Side-chain changes in a nanobody against a hemerythrin-like domain

The starting design is a 116-residue nanobody set against a mostly helical patch of its target, a hemerythrin-like domain-containing protein from Planctomycetota.

Target sequence: MEHRILDHVKQALRVTLDWKAPAIGMPRKMASVQFTTKSFARHLLRMMDLEEQDGYMAVVLEEKPHLEHRVRQLERQHRNFRNTLGELAPHIEAMQALPEDEFEFISSRILELLDRVDQHDLEEVELLQETLLCDVGGEG

Starting nanobody: QVQLVESGGGLVQPRGSLRLSCAASGFTVDDAYNSWYRQAPGKEREMVSTISKKGDKMNYSDSVKGRFTISRDNAKNTVYLHMNSLKPEDTAVYYCNALGKDNDPWGQGTQVTVSS

Structure prediction before any mutation:
């Protein structure tokens, strides 16, 4: 499933971002962050497309209409991720030519995006658990 | 609201000069890394020049070194790109960017055309 691939790519990107520049050299770190971030962006965009078309969002809206506000919040987060990726893409493409302090700033924005995606995934799991909890579960 | 507006593009002859302006509103330019990128038809947007938040470090792509100069006027809240010795391969839409706010605003771009 696309989620498993994205989880591996997120972990690889976090490891790459944490590489210490003196140990591996700044040009190698820049190249690795660039490559891994482009992979992350591709898989994130694909996953969001799948979730919106034929994924859980349509199911929740059909089966549990009272949870619509939660689905709309997650859709808004998808739009924010797309916007962030679009704004960063030229910097990521030019990453190996950037001064070190700009590279570090862009790296911190990538890390912030990873944190938001992780939080998004937690909210997504919570929504799916609420959606799959049926009246037969007897929670109330 | 955060906004960048480029101006100063146009048609120019080879070896000519042009100054592009990037006027910022909603933030101060010294609170961001400011940059110029350009995009030629059929190509990806590429970095041209950057200037640090302090304004004391400038970087240029190899294709423009010695010909282009980035500068900043904090009183006018404006970033400039002074382009000299222009070549046909400099033909592109030029975009300014500010890196360091909640999002990374881009301008809408200004066309520079160097006649061949």
């Amino acid at each position: 499933m696309e989620h498993r691939i994205l989880d591996h790519v997120k972990q690889a990107l976090r490891v790459t971002l944490d590489w210490k520049a003196p140990a591996i050299g700044m040009p190698r770190k820049m190249a690795s962050v660039q490559f891994t971030t482009k992979s992350f962006a591709r898989h994130l965009l694909r996953m969001m497309d799948l979730e919106e078309q034929d994924g859980y969002m349509a199911v929740v809206l059909e089966e549990k209409p009272h949870l619509e506000h939660r689905v709309r919040q997650l859709e808004r987060q998808h739009r924010n991720f797309r916007n962030t990726l679009g704004e960063l893409a030229p910097h990521i493409e030019a990453m190996q030519a950037l001064p070190e302090d700009e590279f570090e700033f862009i790296s911190s924005r990538i890390l912030e995006l990873l944190d938001r995606v992780d939080q998004h995934d937690l909210e997504e799991v919570e929504l799916l658990q609420e959606t799959l909890l049926c009246d037969v579960g007897g929670e109330g | 609201q955060v906004q960048l507006v480029e101006s100063g593009g146009g048609l120019v002859q080879p070896r000519g000069s042009l100054r592009l302006s990037c006027a910022a509103s909603g933030f101060t330019v010294d609170d961001a890394y400011n940059s110029w990128y350009r995009q030629a038809p059929g190509k990806e947007r590429e970095m041209v020049s950057t200037i640090s938040k302090k304004g004391d470090k400038m970087n240029y792509s190899d294709s423009v070194k010695g010909r282009f100069t980035i500068s900043r006027d904090n009183a006018k809240n404006t970033v400039y790109l002074h382009m000299n010795s222009l070549k046909p391969e400099d033909t592109a839409v030029y975009y300014c960017n500010a890196l360091g706010k909640d999002n990374d605003p881009w301008g809408q771009g200004t066309q520079v055309t160097v006649s061949s």

Numbering runs sequentially along each chain, not by an antibody scheme. Every structure here, and every gain, loss or tie, is a computational estimate rather than a measurement.

The binder's framework residues Tyr37, Arg45 and Trp106 gather around target Pro90. In CDR1, Tyr33 lies against target Asp101, Glu102 and Phe105, while Thr50 in CDR2 hydrogen-bonds to that same glutamate. CDR3 reaches target His91, Phe105, Ile106 and Arg109. Each change is made to the incumbent, the best design so far, and compared with it.

Problem: What does Ser52Lys do in the binder's CDR2?

Solution: It ranks far worse. Ser52 has no steady contact with the target, yet with lysine the complex cannot be modelled reliably. Lost contacts do not explain this; the longer, charged side chain may simply not fit.

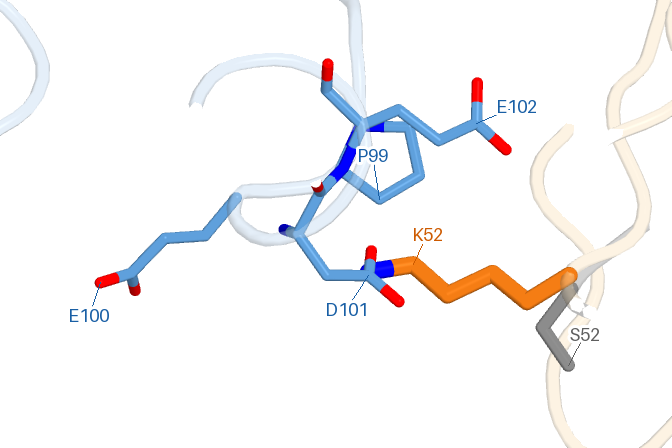
Ser52Lys overlaid on the earlier pose near target Pro99 to Glu102, with the old side chain gray, the new one orange and the target blue. Dashes in these pictures mark polar contacts in a single prediction; a bond that most other predictions lack is treated as absent in the text.

Problem: How does Tyr33Arg fare in CDR1?

Solution: It is predicted to be very harmful. The tyrosine ring rests against target Asp101, Glu102 and Phe105, whereas arginine yields no dependable pose. Despite the nearby acids, a positive charge seems a poor substitute for the ring.

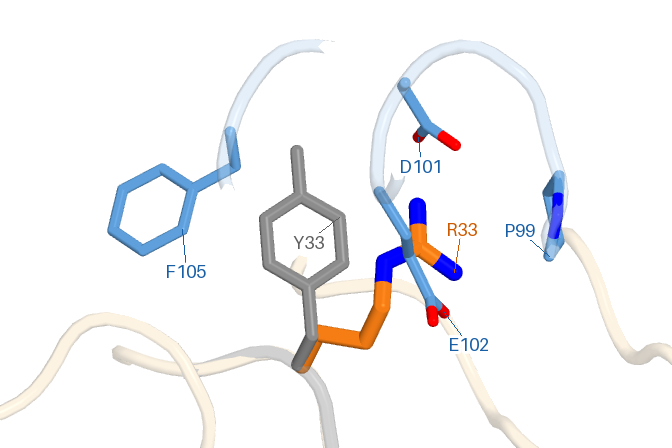
Tyr33Arg overlaid on the earlier pose, with target Asp101, Glu102 and Phe105.

Problem: What about Tyr33Phe at the same position?

Solution: Predicted affinity is higher, and this design becomes the incumbent. Phenylalanine keeps the contacts with target Asp101, Glu102 and Phe105, suggesting that the ring does the work and the hydroxyl is dispensable. The contacts alone do not explain the gain.

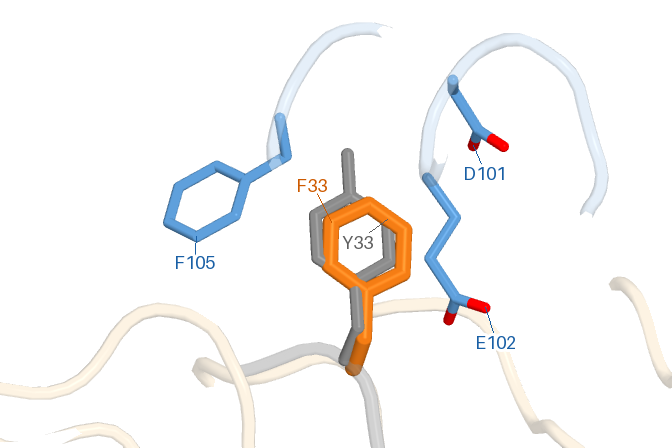
Tyr33Phe beside target Asp101, Glu102 and Phe105.

Problem: What follows from Asp104Ser in CDR3?

Solution: The design ranks better and takes over as incumbent. Aspartate's salt bridge to target Arg109 goes, but serine lies against target Glu87 and hydrogen-bonds to it through the backbone. Binder Asn103 also gains a backbone hydrogen bond to Arg109. The aspartate sat near Glu87 in the starting design, so relief of charge repulsion may contribute.

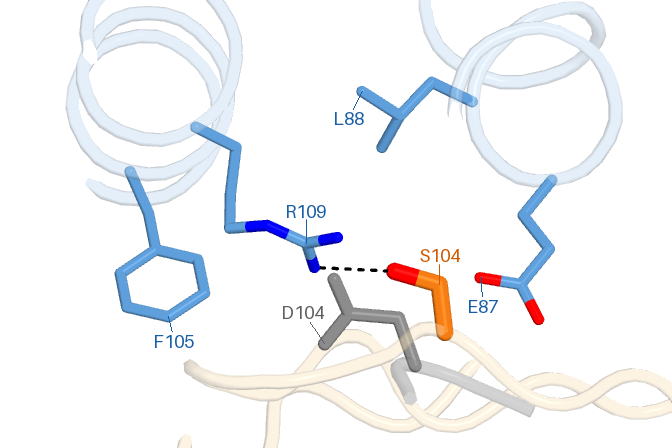
Asp104Ser among target Glu87, Leu88, Phe105 and Arg109.

Problem: How does the design respond to Leu99Gly in CDR3?

Solution: It is predicted to bind far worse. Leucine nestles among target His91, Phe105 and Ile106, and with glycine no trustworthy binding arrangement emerges. Removing the side chain probably empties a largely hydrophobic contact and loosens the loop.

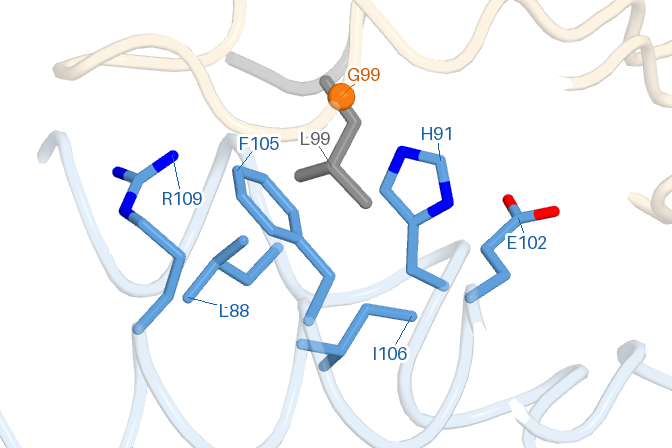
Leu99Gly overlaid on the earlier pose, with target His91, Phe105 and Ile106.

Problem: What is the effect of Asp102Glu in the binder's CDR3?

Solution: It is predicted to be harmless but no help, so the incumbent stays. Either acid only grazes target Arg109, which may be why length matters little. Binder Lys101 gains a backbone hydrogen bond to Arg109 without moving the ranking.

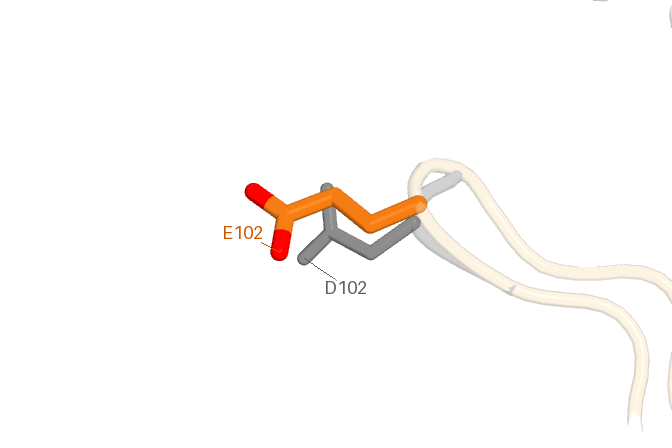
Asp102Glu, with no target residue close enough to be drawn.

Problem: Where does Thr50Gln in CDR2 leave the design?

Solution: Predicted affinity is much lower. Threonine both hydrogen-bonds to target Glu102 and fits snugly against it, while glutamine keeps only the bond. The close fit of a short, branched side chain appears to matter too.

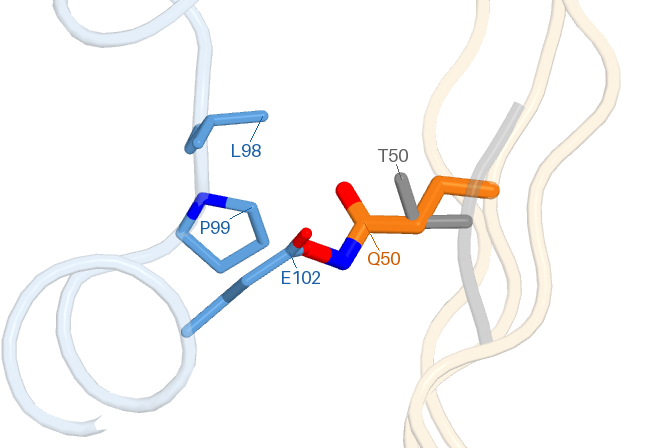
Thr50Gln near target Leu98, Pro99 and Glu102.

Problem: How does Leu99Tyr compare with the incumbent?

Solution: It ranks far worse. Leucine's contacts with target His91, Phe105 and Ile106 give way to an uncertain placement of the binder. A rigid ring with a polar tip may be the wrong shape for this site.

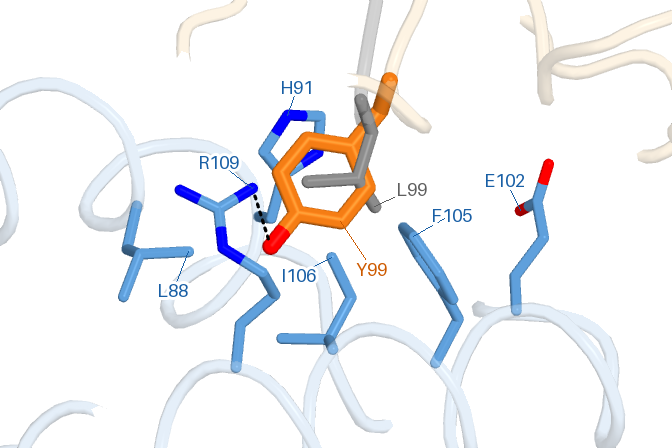
Leu99Tyr near target His91, Phe105 and Ile106.

Problem: What happens with Asn97Glu in CDR3?

Solution: The change is predicted to be very harmful. Asparagine touches and hydrogen-bonds to target His91, but with glutamate the binder finds no reliable position. Extra length and a negative charge within the interface are both plausible causes.

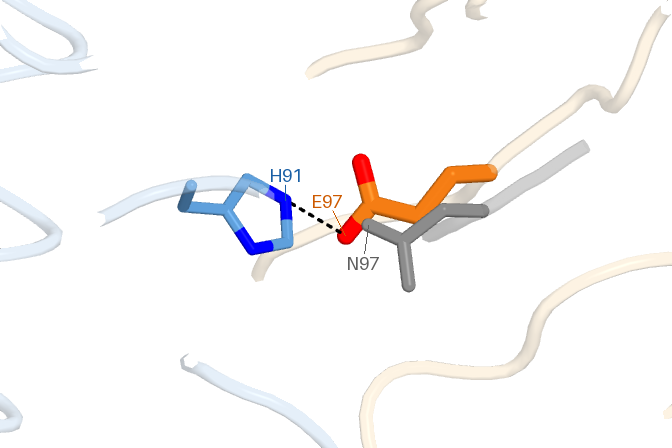
Asn97Glu beside target His91.

Problem: What does Leu99Ser do?

Solution: The design is predicted to bind much worse, and its pose is unresolved. Small, polar serine presumably cannot cover the surface of target His91, Phe105 and Ile106 as leucine does.

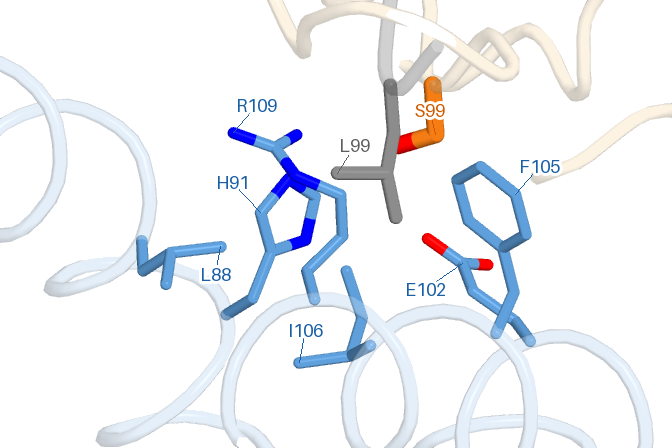
Leu99Ser near target His91, Phe105 and Ile106.

Problem: How does Gly100Arg fare in CDR3?

Solution: It is predicted to be helpful and is carried forward. Position 100 keeps its backbone hydrogen bond to target Arg109, and neighbouring Lys101 gains a backbone bond to Arg109 and a salt bridge to target Glu112. Binder Asn103 loses its bond to Arg109, and Trp106 its contact with target His91. The new side chain shows no partner of its own, so the benefit may come from reshaping or stiffening the loop.

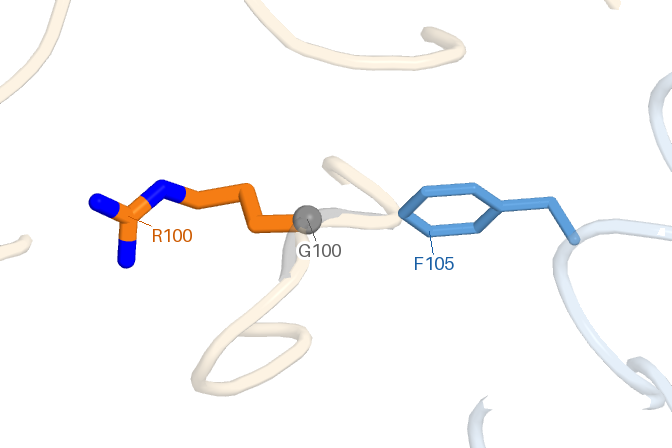
Gly100Arg with target Phe105.

Problem: What comes of Ser104Ile in the binder?

Solution: Predicted affinity drops sharply. In the incumbent, serine hydrogen-bonds to target Arg109 and, through its backbone, to Glu87. Isoleucine touches target Glu87 and Leu88 but makes neither bond. Binder Leu99 also loses target His91, and Arg100 its bond to Arg109, suggesting that the branched side chain displaces the loop.

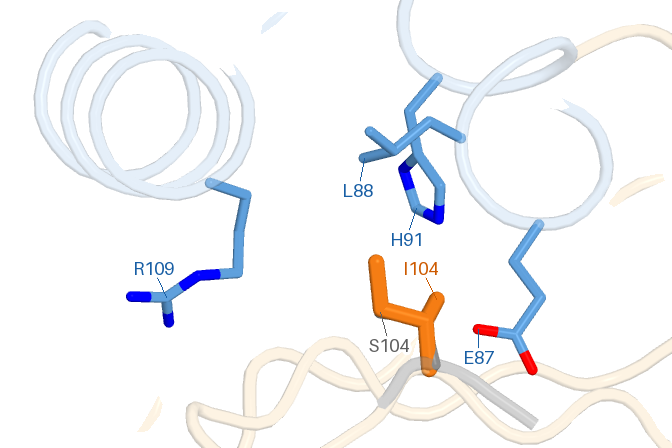
Ser104Ile among target Glu87, Leu88, His91 and Arg109.

Problem: And Ser104Lys?

Solution: It ranks far worse. Serine's bonds to target Glu87 and Arg109 are replaced by a complex too uncertain to interpret. Lysine could in principle pair with Glu87, but it would also bring positive charge close to Arg109.

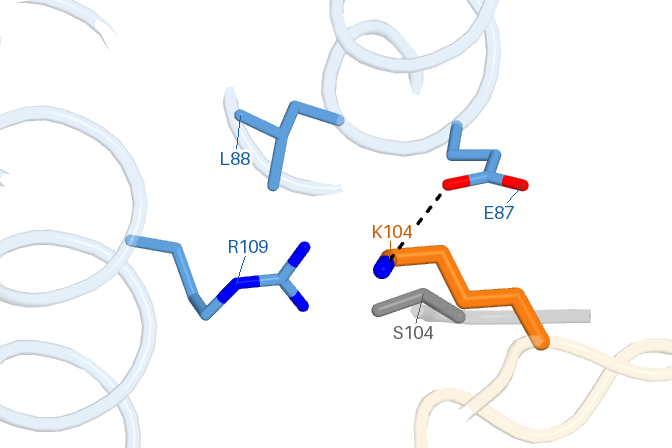
Ser104Lys near target Glu87, Leu88 and Arg109.

Problem: What does Phe33Arg do in the current incumbent?

Solution: The design is predicted to bind worse. Arginine forms salt bridges with target Asp101 and Glu102 and still touches Phe105, while binder Trp106 regains target His91. However, the binder loses the hydrogen bonds from Thr50 to Glu102 and from Asn59 to the target's Ala97 backbone, along with Lys53's contact with Phe105. The salt bridges apparently do not repay the loss of the ring and these CDR2 contacts.

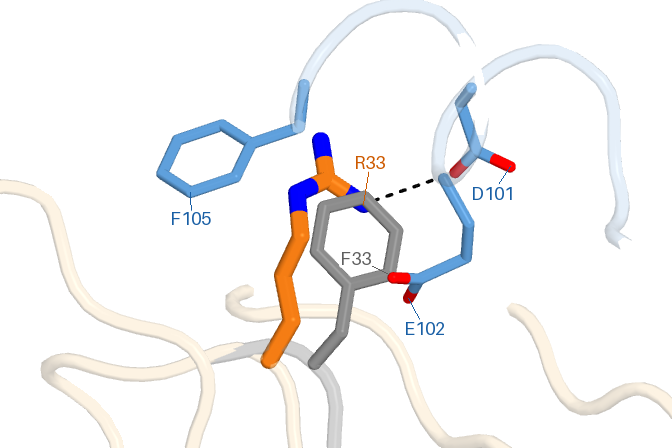
Phe33Arg beside target Asp101, Glu102 and Phe105.

Problem: How does Ser104Tyr compare?

Solution: It ranks about the same, and serine is retained. Tyrosine keeps the backbone bond to target Glu87 and spreads across Leu88 and Arg109, while binder Leu99 gains contact with target Glu102. The bonds to Arg109 from position 104 and Arg100 disappear, as does Lys101's salt bridge to target Glu112. Added surface contact seems to offset the lost polar interactions.

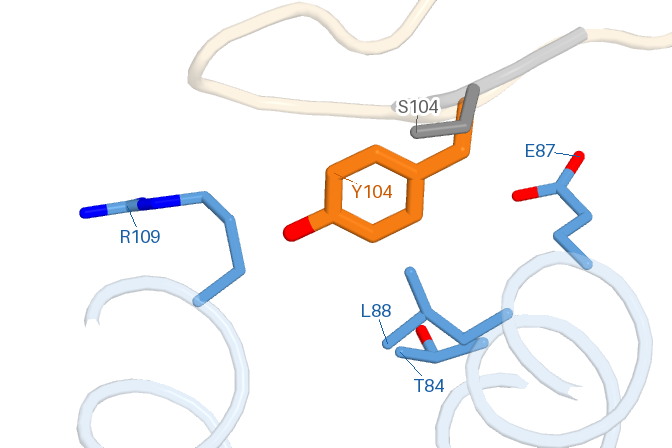
Ser104Tyr with target Thr84, Glu87, Leu88 and Arg109.

Problem: What is the result of Leu99Lys?

Solution: Predicted affinity is lower. The binder adopts a different pose, in which lysine forms a salt bridge with target Glu104 in place of leucine's contacts with His91, Phe105 and Ile106. The charge is probably ill suited to leucine's hydrophobic site.

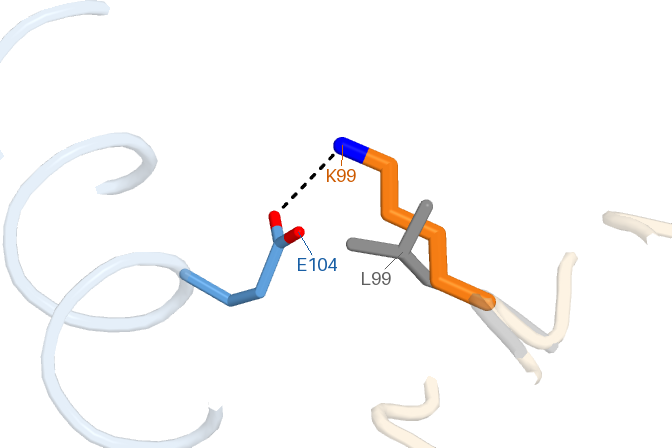
Leu99Lys with target Glu104, the old binder overlaid on the new pose.

Problem: How does Pro105Arg in the binder's CDR3 fare?

Solution: It ranks much worse. Both side chains only brush target Glu87, but contacts shift elsewhere. Binder Ser104 gains hydrogen bonds to target His91 and the Glu87 backbone, and Trp106 regains His91. Meanwhile, binder Tyr37 loses its close fit with His91, Lys53 leaves target Phe105, and Lys101 loses its salt bridge to target Glu112. Proline's rigidity may be holding the loop in shape.

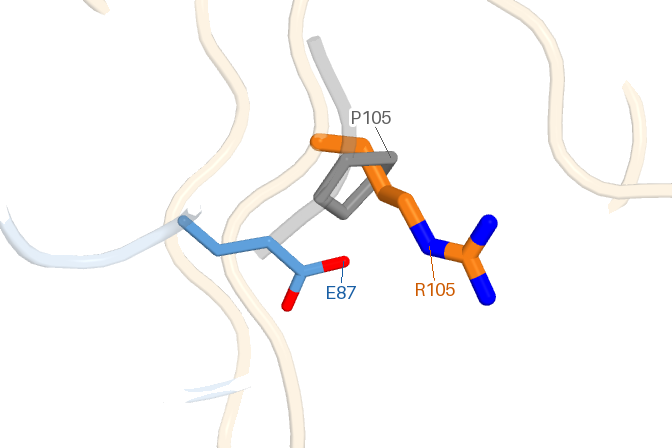
Pro105Arg near target Glu87.

Problem: What does Leu99Trp do?

Solution: It is predicted to be very harmful. Where leucine fits among target His91, Phe105 and Ile106, tryptophan gives no credible pose. It is hydrophobic but probably too bulky.

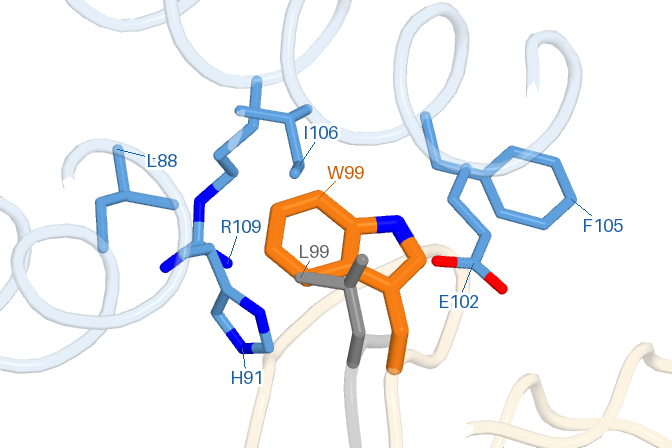
Leu99Trp near target His91, Phe105 and Ile106.

The best design overall carries Tyr33Phe, Asp104Ser and Gly100Arg. It ranks far better than the start, and its interface is predicted with confidence.

Final nanobody: QVQLVESGGGLVQPRGSLRLSCAASGFTVDDAFNSWYRQAPGKEREMVSTISKKGDKMNYSDSVKGRFTISRDNAKNTVYLHMNSLKPEDTAVYYCNALRKDNSPWGQGTQVTVSS

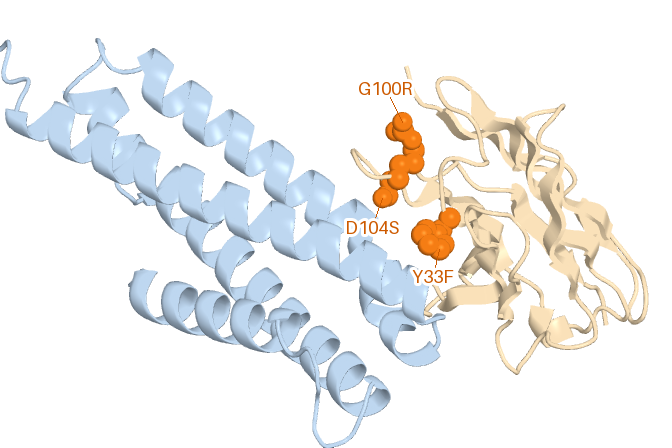
The final complex, with the target pale blue, the binder pale orange and the side chains that differ from the start as orange spheres.

Against this target, the predictions favor close-fitting nonpolar side chains bordered by hydrogen bonds. Binder position 99 does best with leucine against target His91, Phe105 and Ile106, and position 33 with phenylalanine against Asp101, Glu102 and Phe105. Short polar side chains suit position 50, where threonine meets target Glu102, and position 97, where asparagine meets His91. Framework Tyr37, Arg45 and Trp106 still surround target Pro90, though none was varied.

In CDR3, the predictions favor arginine over glycine at 100, with Lys101 reaching target Glu112, and proline at 105. Position 104 suits an uncharged residue that preserves the backbone bond to target Glu87, either serine or tyrosine. They disfavor smaller, aromatic or charged replacements for Leu99, arginine at 33 or 105, lysine at 52 or 104, isoleucine at 104, glutamine at 50 and glutamate at 97. Although the target has many acidic residues, a new salt bridge is not predicted to make up for a lost fit.